Engineer: The target is a bacterial DUF433 domain-containing protein: MKYVHPRYPRITIDPDVCTGKPCIRGIRFPVTSLLAYLSSGMTYEALLTEFPFLEREDILEALSFSSEMLHENFFRFKKQLNNEVFA

The starting antibody Fv, numbered sequentially along each chain, is: VH: QVQLVQSGAEVKKPGSSVKVSCKASGGDFRLSYLSWVRQAPGQGLEWMGGIELFFGDANYAQKFQGRVTITADESTSTAYMELSSLRSEDTAVYYCARRNFTENPAKRKIIWGQGTMVTVSS VL: DIQMTQSPSTLSASVGDRVTITCRASQSVYSTVAWYQQKPGKAPKLLIYKASSLASGVPSRFSGSGSGTEFTLTISSLQPDDFATYYCQQGDPNYSTFGGGTKVEIK

A model of the two together, with the target as the first chain:
């Protein structure tokens, strides 16, 4: 079953593609790989050249998706910590 | 200079396994993609699978799914390909190939290992 | 898996001939096609990447073209060093397939 988040239509989650990792437009290219390459100093221009299937909008949307996922994980972690303290 | 050096030739019996190593020198090991490609005598090139070295995530050709395992050890800059349940049809030269993510025009875009002959015979 | 159908499988040519080799993908690919030259006993050598970009150190008589499902390698004037087997490859970074190869032989 393929899932597309309503706010991030370029980000797909499909169990048959990269074992269900969030990927760019159903392509076997995970969002996490994109972030890793950026963190290693690759520019947007270098990424678009290296991966011709990428569009600039994919990079921007992947960053936005990742920001939201990190924000959500912070609240989930904080909730878990509070439960352990009061349980 | 970037190089890929593979382990030596192997002779194996049907039903056994082989594990071929591919040691990278030079460059950033993690910022690359490494593939395993084989070539049977007199035949063409056949992609078996590859590994995204940043996270160690492997992908396999459908034909080899379930028989091939591709791994990497960052501490030794070495990738491995293990092929199980060997048959005579698996007799081939096995290559590793590394795709470098570089904008430098003086650097080779794809570097190949020297190849490893694996012979499967009874 | 995306299939790459390469033609012809064998090609006889003379020095100076224009040589064209074709690969067809079973579905559209995003210009992720590479071309390799291989001589007996040696690892393949990259000639063309991203369908039309010439790899470092490759003579300008080699060129690549195509998009979508059909891709071509052209040698504008065949040289003695060009008698070899040629392969196309699609895919990047997480999945790849090769064409069946084209052996270019002296006529």
């Amino acid at each position: 079953m393929k899932y597309v988040h309503p706010r991030y239509p370029r980000i797909t989650i499909d169990p048959d593609v990269c074992t269900g990792k969030p990927c760019i437009r159903g392509i076997r290219f995970p969002v996490t790989s994109l972030l890793a390459y950026l963190s290693s100093g690759m520019t947007y221009e270098a990424l678009l050249t290296e991966f011709p299937f990428l569009e600039r909008e994919d990079i921007l949307e992947a960053l936005s998706f990742s920001s939201e996922m990190l924000h959500e994980n912070f609240f989930r972690f904080k909730k878990q910590l509070n439960n352990e303290v009061f349980a | 200079q970037v190089q890929l050096v593979q382990s030596g030739a192997e002779v194996k019996k049907p039903g056994s396994s082989v594990k071929v190593s591919c040691k990278a020198s030079g460059g950033d090991f993690r910022l690359s993609y490494l593939s395993w490609v084989r070539q049977a005598p007199g035949q063409g090139l056949e992609w078996m699978g590859g590994i995204e070295l940043f996270f160690g995530d492997a992908n396999y050709a459908q034909k080899f799914q379930g028989r091939v395992t591709i791994t990497a050890d960052e501490s030794t800059s070495t990738a491995y390909m293990e092929l199980s349940s060997l048959r005579s049809e698996d007799t081939a030269v096995y290559y590793c190939a590394r795709r470098n993510f570089t904008e430098n025009p003086a650097k080779r875009k794809i570097i190949w290992g020297q190849g490893t002959m694996v012979t499967v015979s009874s | 898996d995306i299939q790459m159908t390469q033609s012809p499988s064998t090609l006889s040519a003379s020095v100076g001939d224009r040589v064209t080799i074709t690969c067809r993908a079973s579905q559209s690919v995003y210009s992720t096609v590479a071309w390799y030259q291989q001589k007996p006993g040696k690892a393949p050598k990259l000639l063309i990447y991203k369908a039309s970009s010439l790899a470092s150190g490759v003579p300008s008589r080699f060129s690549g073209s195509g998009s979508g499902t059909e891709f071509t390698l052209t040698i504008s004037s065949l040289q003695p060093d060009d008698f070899a087997t040629y392969y196309c490859q699609q895919g990047d970074p997480n999945y790849s397939t090769f064409g069946g190869g084209t052996k270019v032989e002296i006529k």

Analyst: Every structure and binding verdict here comes from prediction, not measurement.

Engineer: What happens with VH F55L and VH E103L? Phe55 rests against target Thr32 and Ala36, and Glu103 against target Ala46.

Analyst: The modelled interaction gets weaker, so the starting design remains our template, the best so far. Neither leucine can be placed reliably, and the effects of the swaps cannot be separated.

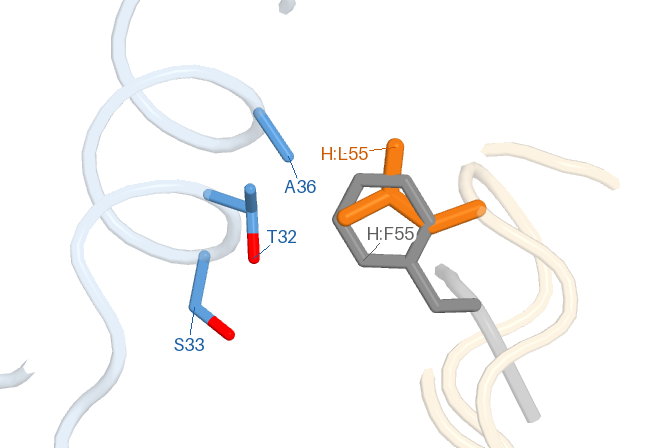
VH F55L beside target Thr32, Ser33 and Ala36, with the old side chain gray, the new one orange and target residues blue. Dashes in these pictures mark polar contacts in a single prediction; only those that persist from model to model count as bonds in the text.

Engineer: How about VH F54L with VL P93E? Phe54 touches target Ala36, while Pro93 meets target Phe29, Phe51 and Phe53.

Analyst: Predicted affinity decreases. The new geometry is uncertain, but burying a carboxylate among aromatic rings would plausibly be costly.

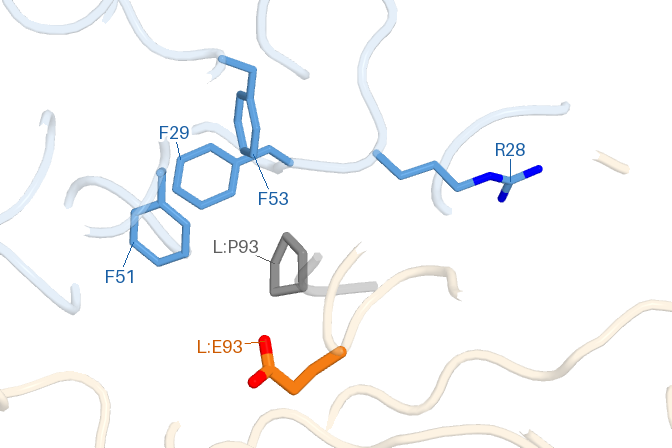
VL P93E, laid onto the template's pose, near target Phe29, Phe51 and Phe53.

Engineer: VH Leu31 contacts target Ser40, and VL Ser31 grazes target Pro52. What do VH L31I and VL S31D do?

Analyst: The pair is disfavored by the calculation. There is no dependable structure to show whether the altered branching or the added charge is responsible.

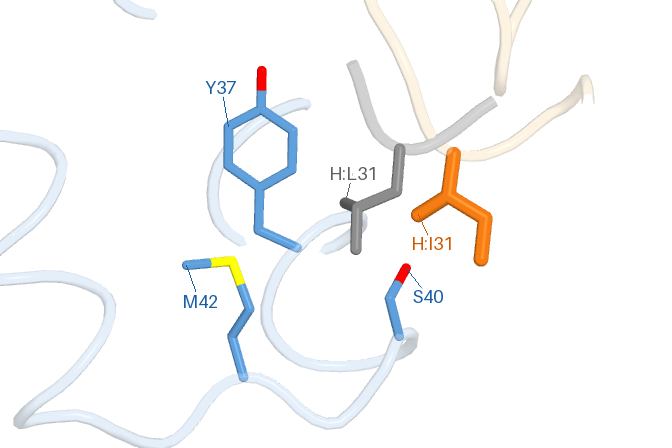
VH L31I near target Tyr37, Ser40 and Met42.

Engineer: And VH L31R, again beside target Ser40, with VL N94I? Asn94 hydrogen-bonds to the backbone of target Arg28.

Analyst: This variant is predicted to bind more weakly. Its contacts are unresolved, though an isoleucine side chain cannot hydrogen-bond, which may contribute.

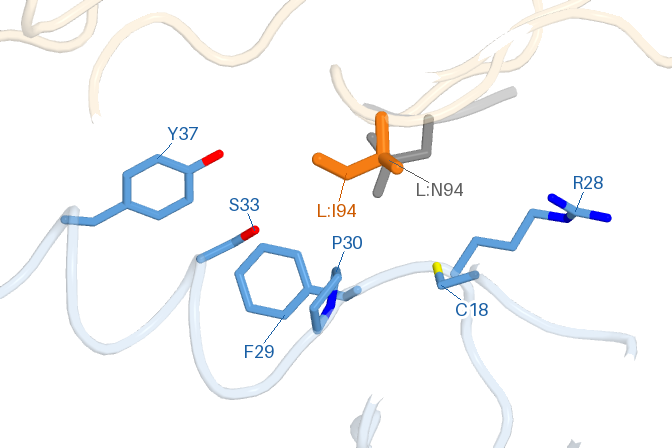
VL N94I near target Arg28, Phe29 and Pro30.

Engineer: VH Leu53 has no consistent contact with the target. Does VH L53P matter?

Analyst: It is predicted to be damaging. No clear pose emerges, but proline restricts the backbone and might distort CDR-H2, where neighboring residues do touch the target.

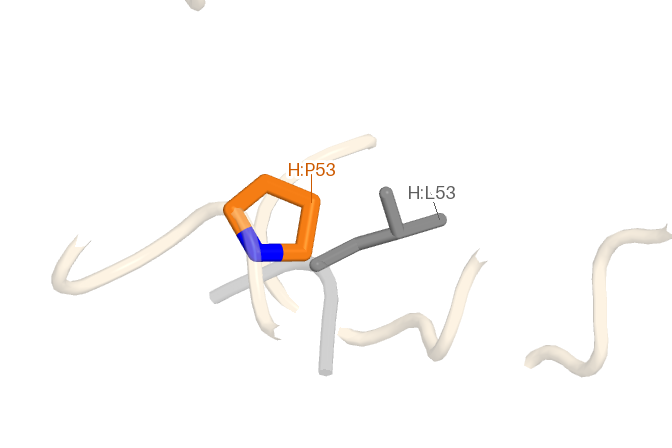
VH L53P, with no target residue close enough to draw.

Engineer: The next step combines VH F54A and VH D57L. Phe54 lies against target Ala36, and Asp57 forms a salt bridge with target Lys21.

Analyst: The modelled interaction weakens. The arrangement is uncertain, but leucine cannot keep the charge pair and alanine offers little packing surface, so either could hurt.

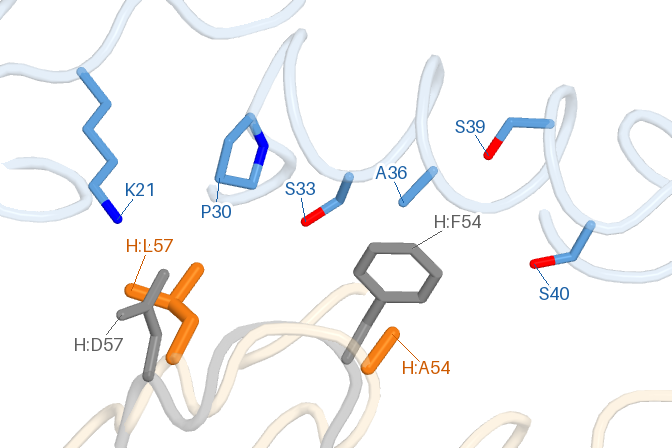
VH F54A and D57L near target Lys21, Ser33 and Ala36.

Engineer: What about VH R99S with VL K50L? Arg99 holds target Glu50 by a salt bridge and a bond to its backbone. Lys50 hydrogen-bonds to the backbone of target Thr49 and touches target Pro52.

Analyst: The calculation disfavors them. Neither replacement is placed with confidence; losing two long, positive hydrogen-bond donors around an acidic residue is a likely cost.

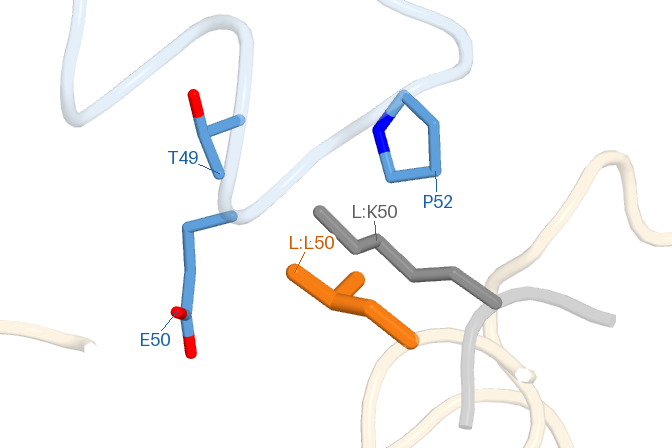
VL K50L beside target Thr49, Glu50 and Pro52.

Engineer: And VH L31F alone, replacing the leucine against target Ser40?

Analyst: Predicted affinity falls, and the template is still the starting design. The ring may be too bulky here, though there is no trustworthy pose to confirm that.

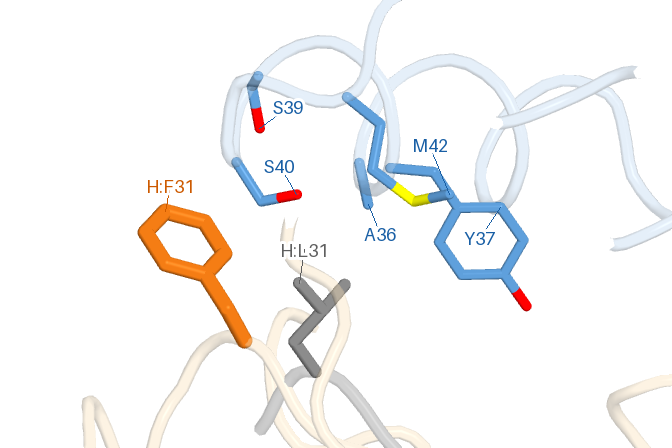
VH L31F near target Tyr37, Ser40 and Met42.

Engineer: Suppose VH E103L comes with VL P93F. Glu103 touches target Ala46, and Pro93 sits against target Phe29, Phe51 and Phe53.

Analyst: The design is predicted to bind more tightly, and both swaps enter the template. VH Leu103 meets target Met42, while VL Phe93 spans target Phe29, Pro30, Ser33, Tyr37 and Phe51. VL Thr32 also picks up target Pro52, and VL Asp92 target Phe53. Both new side chains seem to suit these largely nonpolar surfaces, but this step alone cannot divide the credit.

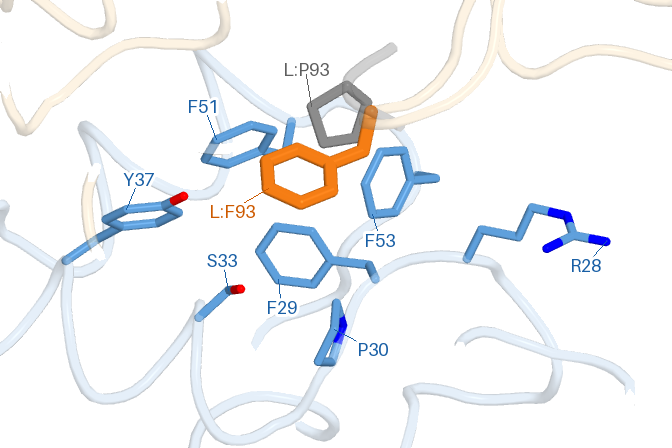
VL P93F among target Phe29, Tyr37, Phe51 and Phe53.

Engineer: On that template, what do VH F54Y and VH R99S do? Phe54 still contacts target Ala36, and Arg99 holds target Glu50.

Analyst: The modelled interaction gets much weaker, with no reliable geometry. Both variants carrying R99S lose ground, which suggests the salt bridge matters, although the tyrosine hydroxyl could also be unwelcome.

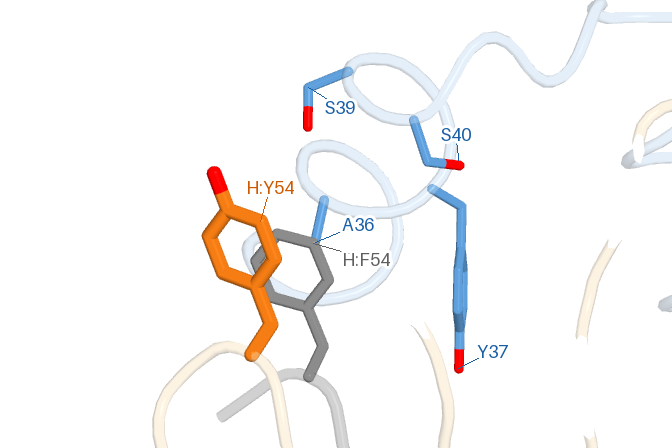
VH F54Y near target Ala36, Tyr37 and Ser40.

Engineer: Next are VH L31T and VH K109N. Leu31 now touches target Tyr37 and Ser40, and Lys109 pairs with target Glu50.

Analyst: Predicted affinity drops sharply. The new contacts are unknown; a smaller nonpolar surface and a lost positive charge are both plausible causes.

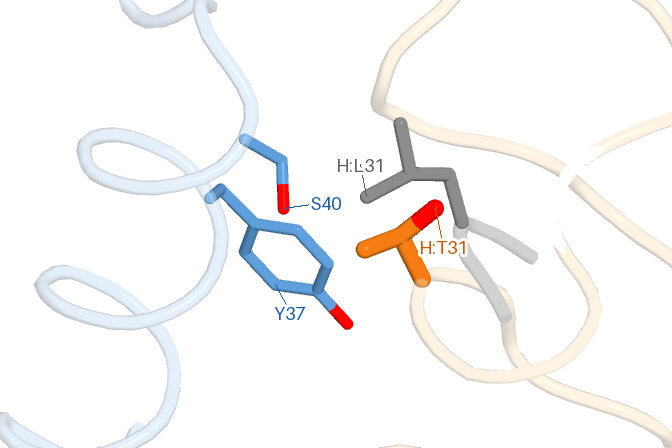
VH L31T beside target Tyr37 and Ser40.

Engineer: What about VH F55L by itself, with Phe55 still against target Thr32 and Ala36?

Analyst: It is predicted to be advantageous and joins the template. Leu55 keeps both partners, and VH Glu52 regains packing against target Tyr37. The smaller side chain may fit this helix more comfortably. This design also differs from the disfavored variant of the first step only by VL P93F, so that swap is favored in this background.

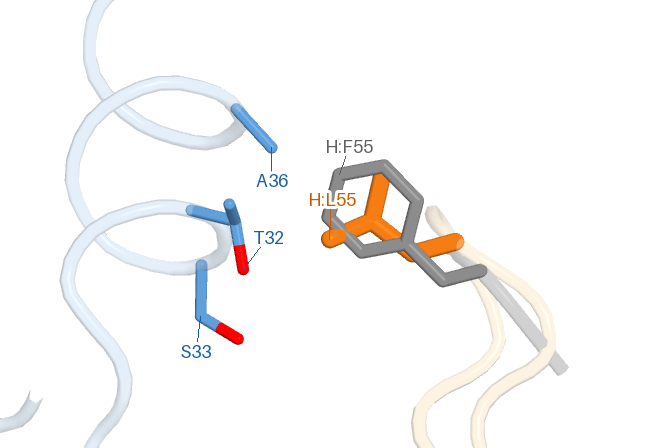
VH F55L beside target Thr32, Ser33 and Ala36.

Engineer: How do VH L34I and VH T102S fare? Neither original residue keeps a contact with the target.

Analyst: They are predicted to be severely damaging. Contacts do not explain it, and the pose is unresolved. Perhaps one or both original residues support the shape of the binding loops.

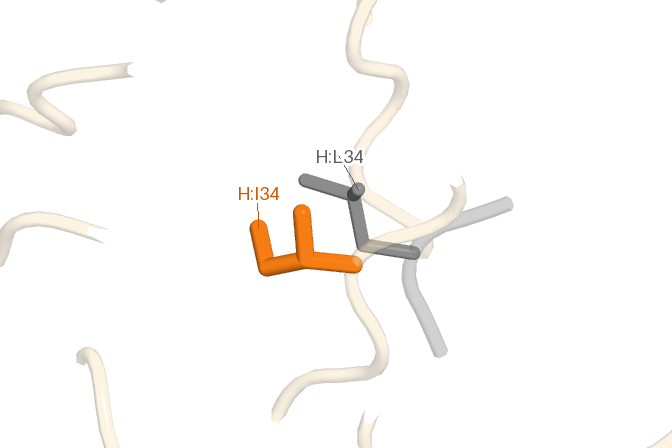
VH L34I, with no target residue within drawing range.

Engineer: And VH K109P, at the lysine that forms a salt bridge with target Glu50?

Analyst: That variant is predicted to bind far more weakly. Its structure is uncertain, but proline both removes the charge and constrains the CDR-H3 backbone, and either might matter.

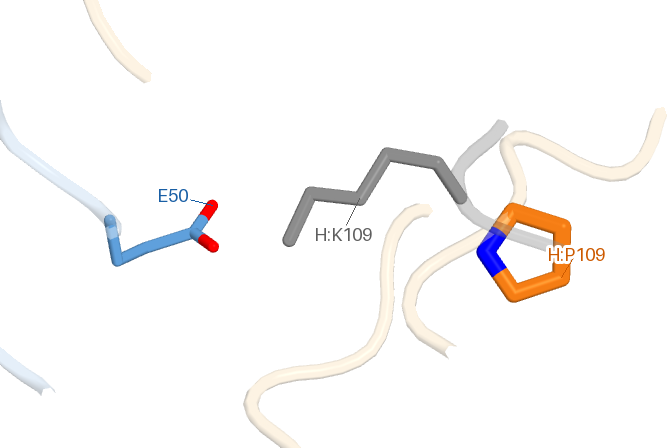
VH K109P, laid onto the template's pose, near target Glu50.

Engineer: What follows from VH F54I with VH N104V? Phe54 leans on target Ala36, while Asn104 has no stable target partner.

Analyst: Predicted affinity increases, and the template takes both. Ile54 reaches target Ala36 and Tyr37, while Val104 only brushes target Thr43 and Ala46. VH Glu52 adds a hydrogen bond to target Ser33, and VH Leu103 settles against target Gly41 and Met42, leaving target Ala46. A better fit along the helix may explain it, though neither swap is isolated.

VH Leu31 loses target Ser40, and VH Lys109 loses its bridge to target Glu50. That hints that K109P costs more than just a salt bridge.

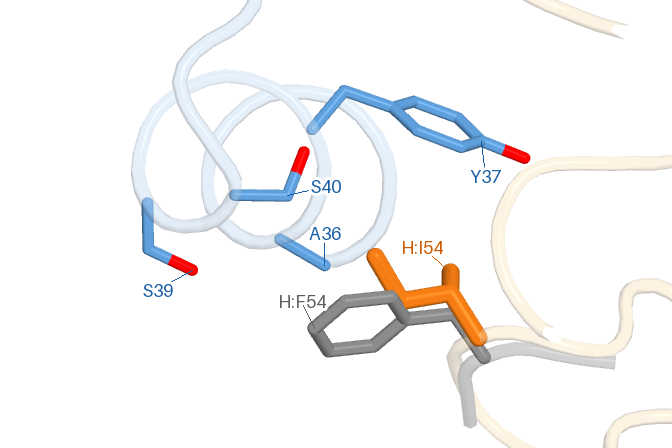
VH F54I near target Ala36, Tyr37 and Ser40.

Engineer: How about VH E52Y and VH L55M? Glu52 hydrogen-bonds to target Ser33 and Tyr37 and lies against the latter. Leu55 covers target Thr32 and Ala36.

Analyst: The modelled interaction gets weaker, so the template stands. Tyr52 touches target Phe51 and Met55 target Ser33, without the former hydrogen bonds. VH Leu31 recovers target Ser40 and VL Tyr95 bonds to target Arg28, but VH Arg108 loses its salt bridge and hydrogen bond to target Glu50, and VL Phe93 loses target Phe29. The lost polar contacts probably outweigh the gains.

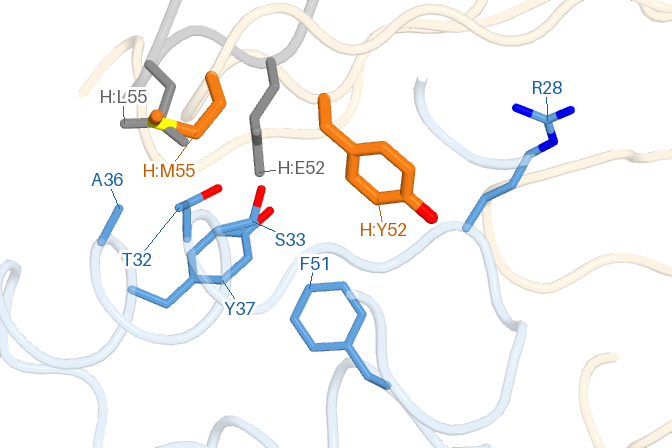
VH E52Y and L55M near target Thr32, Ser33, Tyr37 and Phe51.

Engineer: Which design is best overall?

Analyst: The one carrying VH F54I, F55L, E103L and N104V with VL P93F. It is predicted to bind far more tightly than the start, with moderate confidence in the modelled interface: VH: QVQLVQSGAEVKKPGSSVKVSCKASGGDFRLSYLSWVRQAPGQGLEWMGGIELILGDANYAQKFQGRVTITADESTSTAYMELSSLRSEDTAVYYCARRNFTLVPAKRKIIWGQGTMVTVSS VL: DIQMTQSPSTLSASVGDRVTITCRASQSVYSTVAWYQQKPGKAPKLLIYKASSLASGVPSRFSGSGSGTEFTLTISSLQPDDFATYYCQQGDFNYSTFGGGTKVEIK

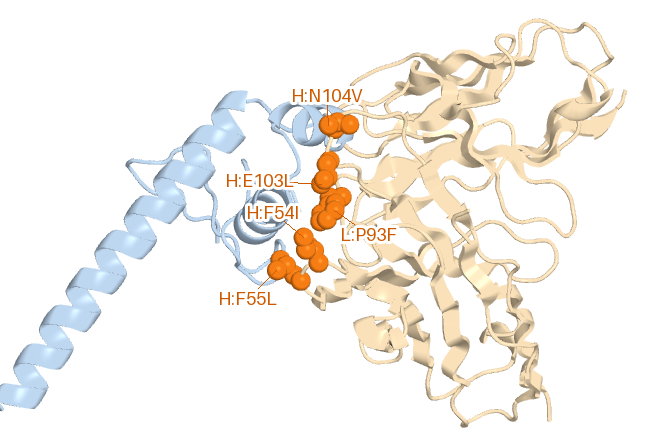
The final complex, with the target pale blue, the binder pale orange and side chains that differ from the start as orange spheres.

Engineer: So what does this target want from a binder?

Analyst: The predictions favor an aromatic core, with VL Phe93 and VH Phe101 both against target Tyr37 and Phe51, and VL Tyr30 on target Phe53. Around it they favor aliphatic side chains: VH Leu31, Ile54 and Leu55 along the target helix bearing Thr32, Ala36 and Tyr37, and VH Leu103 by target Met42, its backbone bonded to target Thr43.

The favored design also has matched polar partners: VH Glu52 for target Ser33 and Tyr37, VH Asp57 for target Lys21, VH Arg99 and Arg108 for target Glu50, and VL Lys50 for the backbone of target Thr49.

The calculation disfavors proline at VH 53 or 109 and phenylalanine at VH 31. On the less direct evidence of paired swaps, it also argues against other replacements of VH Leu31, an acid at VL 93, stripping the polar partners, and assuming that conservative swaps without target contacts are harmless.